The target is a transcription factor zinc-finger domain-containing protein from Eikenella.

Target sequence: MNQAFKIRCPLPHCTGWVTQLDPEDGSLFMCDDCGQVWETKAELDAEIAAIIERFPYRAAVYRQTAEGFAAVPEAEEPADYETQVNQEPWA

Starting minibinder sequence: MRLKRMAKIVRDVLQYHRSKKSSSEKLRDMLAIKAELSEELIRDIFSLLRKKGMMRLYMFFSEFVRIIRNH

Modelled complex:
């Protein structure tokens, strides 16, 4: 089964998925849509916290754990998530 | 170190494709990325993107390789 790290990209207007490029080192995360890179999970978590503060509906695709943010299962995402992300104000 | 370099090259290629810069500025950006690539690194980047299932990025990188080989 797909056991690879996978979490929604926390950038505005991006509906892509962040994967982990270096799982042995626990580092280096990249979005498969916008190509944004985070070197550490802490940097990624900070961006997730920021996007939730800016657009609170984004919280529905993340689960907060003791080790930071994790993905909710894709089946548990709001059906209109990508539509709402695409409609975000640009400024 | 090598993996971080590969990831940043892919990011830069994505930004190149999306850039609204002038033609001369885009050419300059393209040549800067081309200078960082070798045939070995190109193969490794394709392998990485395929292994991670990042097929949209794979397609953008493939188009970029075609561009620099025709320049």
């Amino acid at each position: 089964m797909n056991q690879a790290f996978k979490i929604r990209c926390p950038l505005p207007h991006c509906t892509g998925w962040v994967t982990q490029l270096d799982p042995e080192d626990g580092s280096l995360f990249m979005c498969d849509d916008c190509g944004q890179v985070w070197e550490t999970k802490a940097e990624l978590d900070a961006e997730i916290a920021a996007i939730i503060e800016r657009f609170p509906y984004r919280a529905a695709v993340y689960r907060q754990t003791a080790e930071g943010f994790a993905a909710v299962p894709e089946a548990e995402e709001p059906a209109d998530y990508e539509t709402q992300v695409n409609q975000e104000p640009w400024a | 170190m090598r993996l971080k370099r590969m990831a940043k090259i892919v990011r830069d290629v994505l930004q190149y494709h999306r850039s609204k810069k002038s033609s001369s500025e885009k050419l300059r950006d393209m040549l800067a990325i081309k200078a960082e690539l070798s045939e070995e690194l190109i193969r490794d980047i394709f392998s990485l993107l395929r292994k991670k299932g990042m097929m949209r990025l794979y397609m953008f990188f493939s188009e970029f390789v075609r561009i620099i080989r025709n320049h």

All structures and outcomes here are computed predictions, and none has been tested in an experiment.

In the first round, the binder acquires M54N, and the complex is predicted to be far less stable. M54, in a binder loop, lies against target T19, M30 and D32, whereas the variant cannot be placed reliably. Asparagine is shorter and polar, so it probably cannot supply the nonpolar contact that methionine makes. The starting design remains the parent sequence, the best so far and the basis for the next comparison.

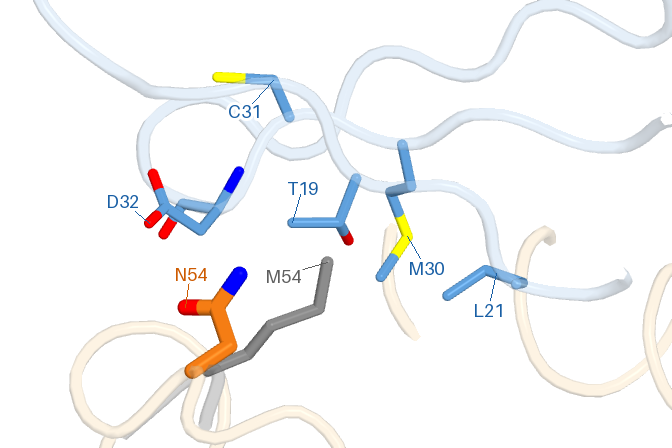
M54N is overlaid on the parent pose near target T19, M30 and D32, with the old side chain gray, the new one orange and target residues blue. Here and below, any dashes link polar atoms that lie close in one sampled model; the text counts only contacts that most of the models share.

Round two combines K52H and R56K, and predicted affinity rises. In helix 3, binder position 52 still touches target L21 but loses its hydrogen bond to the Q20 backbone. In helix 4, position 56 keeps its salt bridge to target D33 and trades a backbone hydrogen bond for packing. These contacts do not clearly explain the gain, and neither replacement can be credited alone. Both enter the parent sequence.

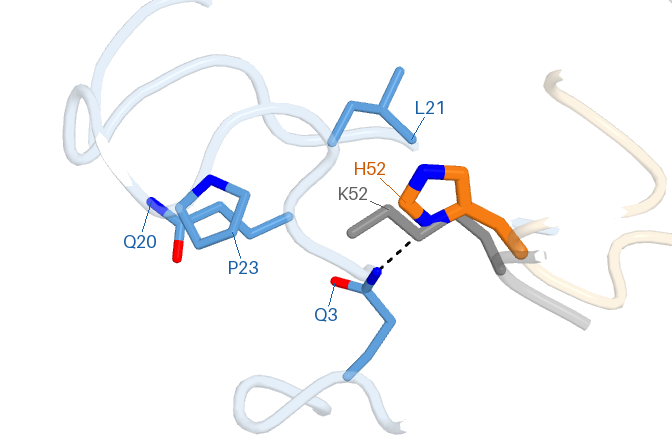
K52H is shown beside target Q20, L21 and P23.

Together, H52V and L57M likely leave complex formation about unchanged. Valine preserves the contact with target L21. In helix 4, methionine meets target D32 and D33 where leucine meets M30 and D32, and binder R11 gains a hydrogen bond to target Q36. One set of contacts seems to substitute for another, and the parent sequence stays.

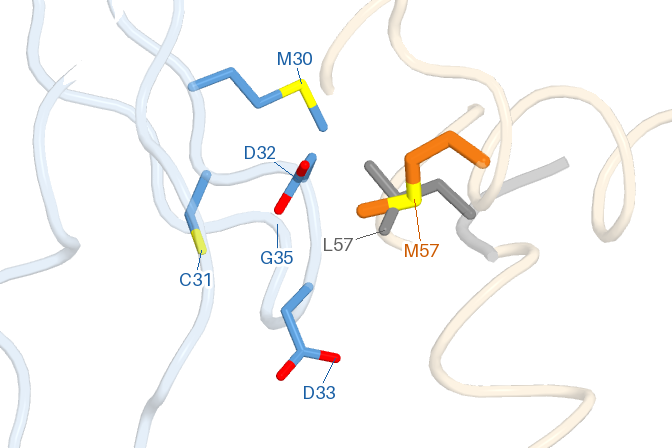
L57M is shown with target M30, D32 and D33.

Versus the parent sequence, the variant with A7Q and K56E is probably a much weaker binder. No dependable binding arrangement emerges. The small A7 of helix 1 rests on target V37, where glutamine may not fit, while glutamate at 56 would face the like charge of target D33 in place of a salt bridge. Either could be responsible, and both are dropped.

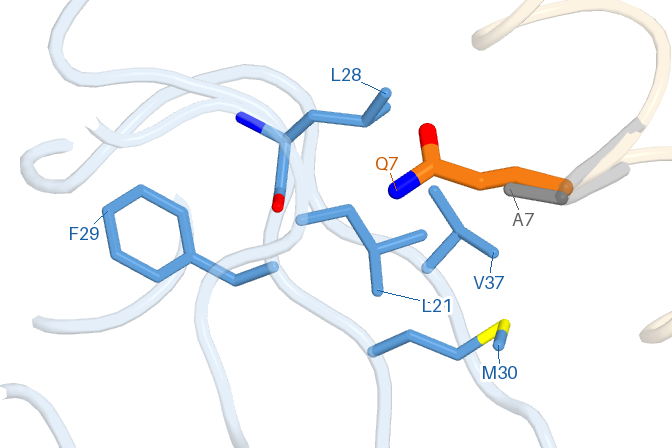
A7Q is overlaid on the parent pose near target L28, M30 and V37.

There is reason to expect that L57Y makes binding much weaker. Binder L57 fits against target M30 and D32, and with tyrosine the binder's placement becomes uncertain. Since flexible methionine is tolerated alongside H52V, the likely trouble is the bulk of a rigid ring. Leucine stays.

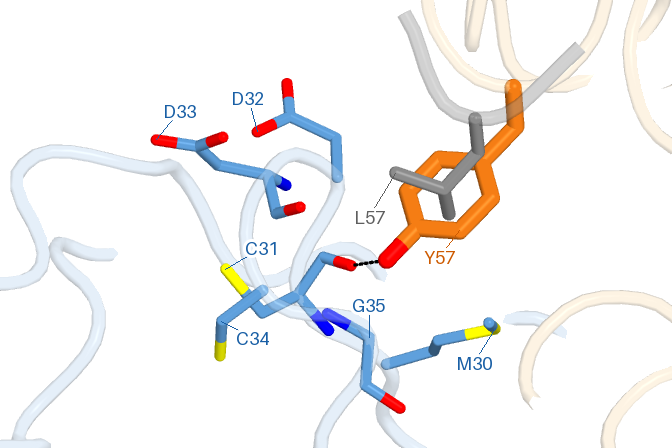
L57Y is shown against the target stretch from M30 to G35.

Round six alters the binder by M1S, and its modelled grip on the target tightens. Neither residue at this terminal loop position makes a lasting target contact, and binder L14 actually loses its contact with target C34. The contacts do not explain the improvement. S1 joins the parent sequence.

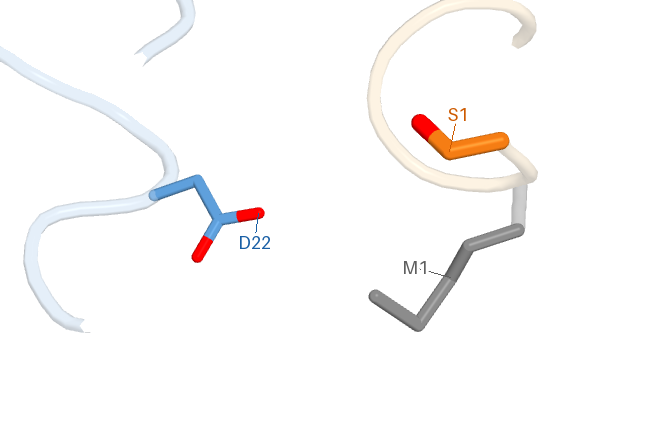
M1S is shown with target D22.

Assuming the binder acquires K8L, the complex is expected to be far more stable. Position 8 in helix 1 gives up a salt bridge with target E39 and settles against V37. Binder L3 also gains contact with target L21 and L28, and binder R11 with target Q36. An exposed salt bridge often contributes little because water competes for both charges, so covering nonpolar surface is plausibly the better bargain. L8 is carried forward.

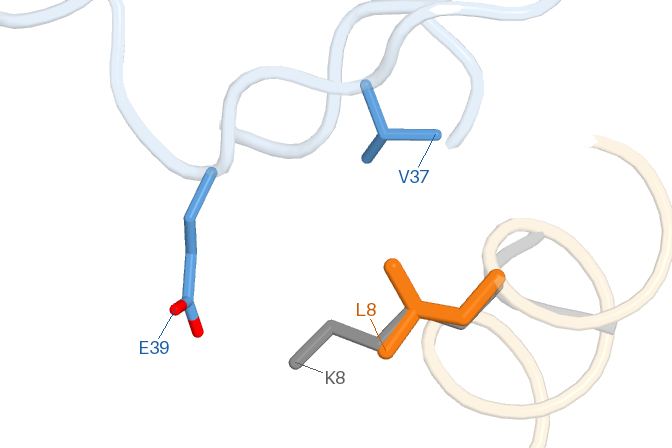
K8L is shown beside target V37 and E39.

With R11L on the binder, predicted affinity falls far below that of the parent sequence. R11 extends from helix 1 along target G35 and Q36, and the variant finds no convincing position on the target. A shorter, branched hydrocarbon may be a poor match for this backbone-rich, polar patch. Arginine is retained.

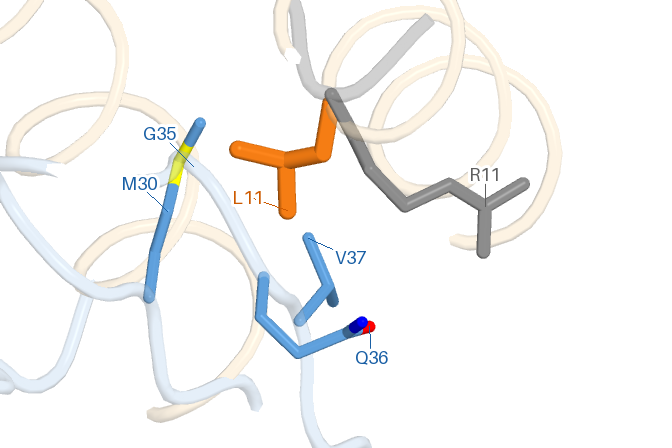
R11L is overlaid on the parent pose near target G35, Q36 and V37.

The replacement H52N likely disfavors complex formation. Both side chains touch target L21, so the contact partner alone does not explain the loss. The histidine ring may cover that leucine better than a small polar amide does, which would also fit the tolerance of valine in round three. H52 stays.

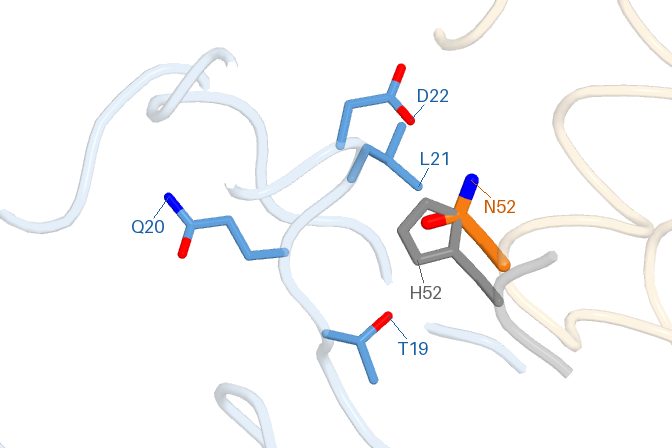
H52N is shown with target T19, Q20, L21 and D22.

Compared with the parent sequence, the A7R variant is probably the weaker binder by a wide margin. A long, charged side chain replaces the methyl group facing target V37, and no trustworthy complex results. This single replacement suggests that space at binder position 7 is tight, as suspected with glutamine. Alanine is kept.

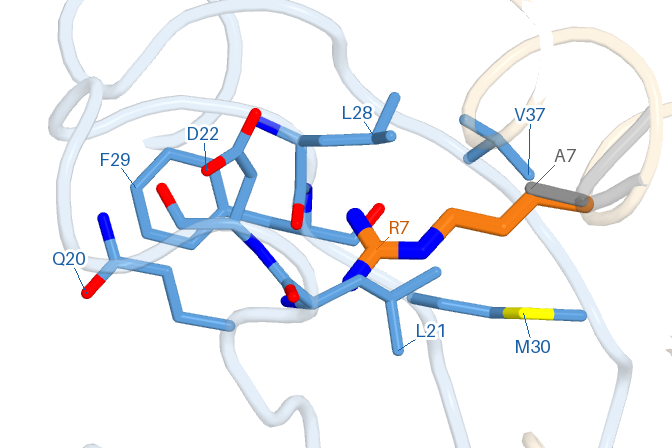
A7R is overlaid on the parent pose near target L21, L28, M30 and V37.

Round eleven pairs K56R with L57N, and binding is expected to be weaker. Arginine keeps both the packing and the salt bridge with target D33. Binder L57 now spans target M30, D32, D33 and G35, whereas asparagine retains only D32 and adds a hydrogen bond to the C31 backbone. Binder L14 also picks up target G35. Lost nonpolar packing is a plausible cause, though the replacements are not separated. Neither is kept.

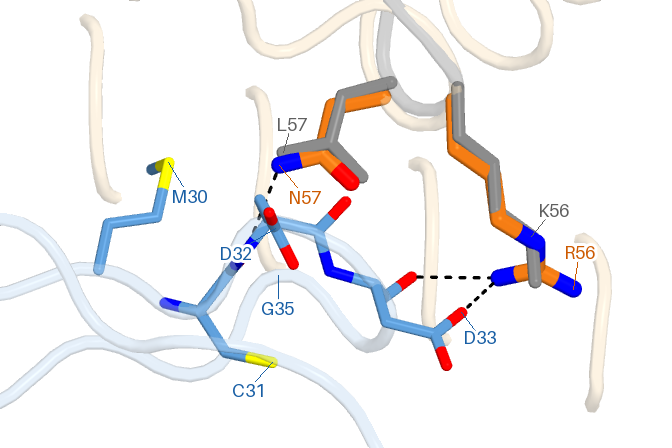
L57N and K56R are shown with target M30, C31, D32 and D33.

The binder is next altered by R11H and R18F, and its predicted grip stays about as it is. Histidine keeps the contacts with target G35 and Q36 and adds a hydrogen bond to the G35 backbone. Further along helix 1, R18 forms a salt bridge and a backbone hydrogen bond with target D33 and touches C34. Phenylalanine makes no persistent contact, and binder L14 loses the contact with target C34 that it has in the current parent. Either these contacts matter little or histidine compensates. The parent sequence is unchanged.

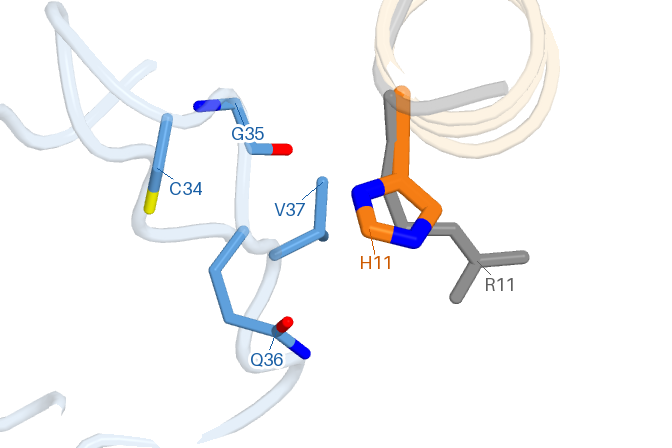
R11H is shown with target C34, G35, Q36 and V37.

If the binder takes on R43E, the modelled complex is far less stable. R43 in helix 3 has no regular partner on the target, yet the variant has no well-defined binding mode, so the contacts offer no explanation. The charge reversal might disturb the binder's fold or reduce its attraction to an acidic site. R43 stays.

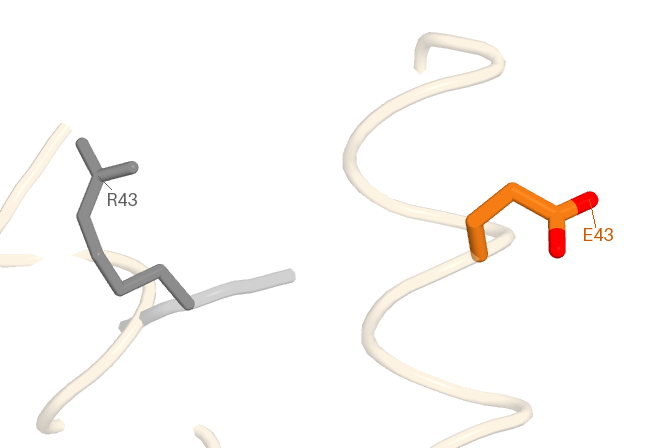
R43E is overlaid on the parent pose, with no target residue close enough to draw.

In the variant carrying K4H and H52G, computed affinity drops sharply. K4 in helix 1 lies across target L28 and E39 and forms a salt bridge with the latter. Histidine touches and hydrogen-bonds to E39, but loses the salt bridge and L28. Glycine at 52 lets go of target L21, which binder L48 now touches. Binder L3, R11 and R18 also lose target L21, Q36 and C34, respectively. The interface seems to loosen broadly, with neither replacement isolated as the cause, and both are discarded.

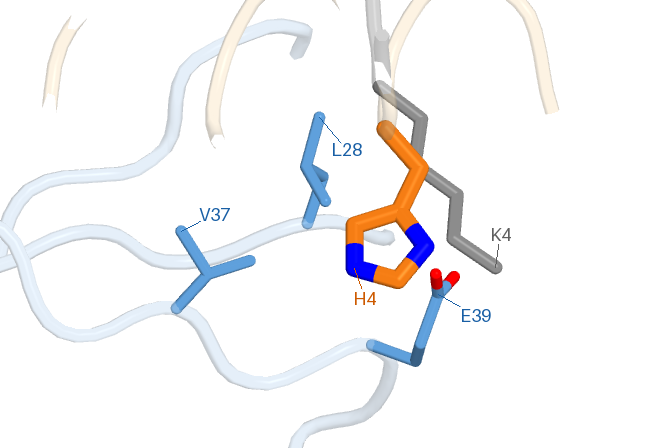
K4H is shown beside target L28, V37 and E39.

L3F likely disfavors complex formation strongly. L3, early in helix 1, nestles against target L21, D22 and L28, but phenylalanine reaches only D22. Binder R11 also loses target Q36, and binder L57 loses target D33. The ring apparently cannot fit against the target leucines, suggesting that shape matters here as well as hydrophobicity. L3 is retained.

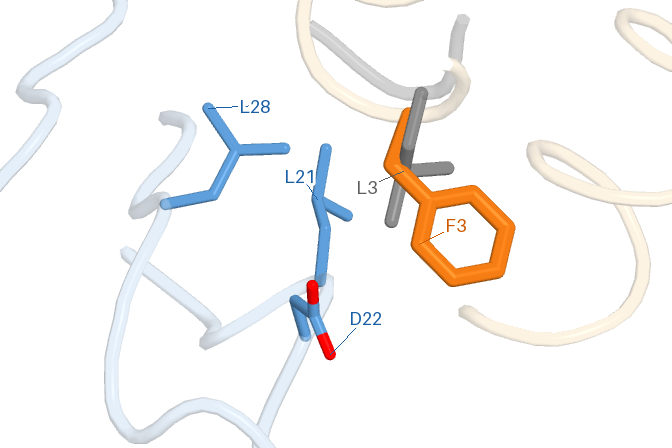
L3F is shown with target L21, D22 and L28.

Against the parent sequence, the R11I variant is probably a far weaker binder. Arginine lies along target G35 and Q36, while isoleucine, like leucine, leaves the binder without a credible placement. Histidine is tolerated alongside R18F, so this position seems to need a polar side chain with a flat end group. R11 stays.

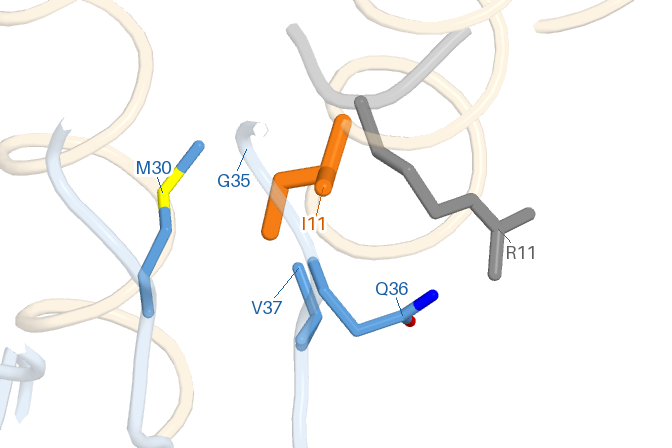
R11I is overlaid on the parent pose near target G35, Q36 and V37.

K4I and L14F together can be expected to weaken binding. Isoleucine keeps target L28 but loses E39 and the salt bridge. Phenylalanine at 14 in helix 1 still touches target C34, while binder R18 loses that residue and its D33 salt bridge, and binder L57 loses target D33. The missing charge, crowding by the ring, or both may be responsible. Neither replacement is adopted.

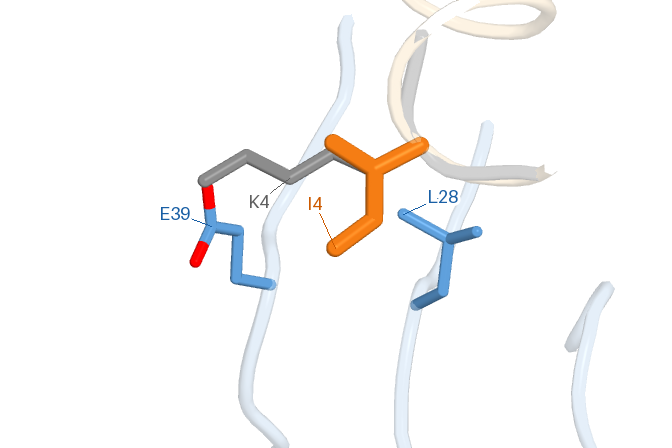
K4I is shown beside target L28 and E39.

The best design of the series carries M1S, K8L, K52H and R56K, and it is predicted to bind far better than the start.

Its sequence is: SRLKRMALIVRDVLQYHRSKKSSSEKLRDMLAIKAELSEELIRDIFSLLRKHGMMKLYMFFSEFVRIIRNH

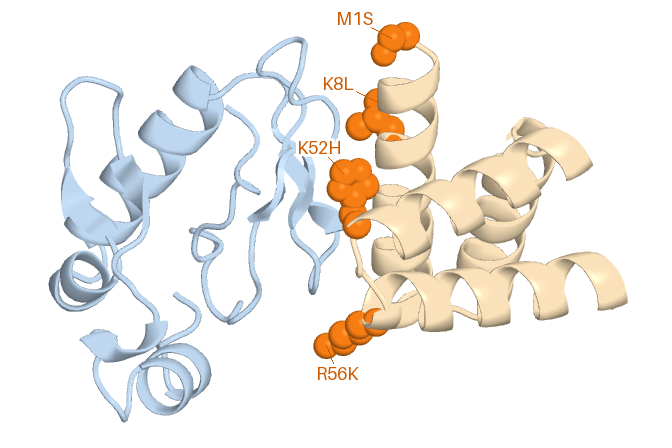
The whole final complex is shown with the target pale blue, the binder pale orange and the side chains that differ from the start as orange spheres.

The predictions favor a binder that covers the target's nonpolar L21, L28, M30 and V37 with well-fitted side chains. On helix 1, this means leucine at 3, a small alanine at 7 and leucine at 8, with V10 resting on target M30 and L14 on target C34. Position 11 suits arginine, or possibly histidine, against target G35 and Q36. Further along the binder, H52 covers target L21, while M54 and L57 supply nonpolar packing around target M30 and D32.

The favored design also meets the target's acidic residues with positive charge: binder K4 pairs with target E39, and binder K56 and R18 with target D33, although R18 may be dispensable. Position 8 does better with nonpolar packing than with a salt bridge. Away from the interface, serine at 1 and arginine at 43 are preferred for reasons the contacts do not show. The predictions argue against bulk at 7, aromatic rings at 3 and 57, aliphatic residues at 11, asparagine at 52 and 54, and glutamate at 43. Paired replacements add weaker warnings against asparagine at 57, glycine at 52, and giving up the positive charge at 4 or 56.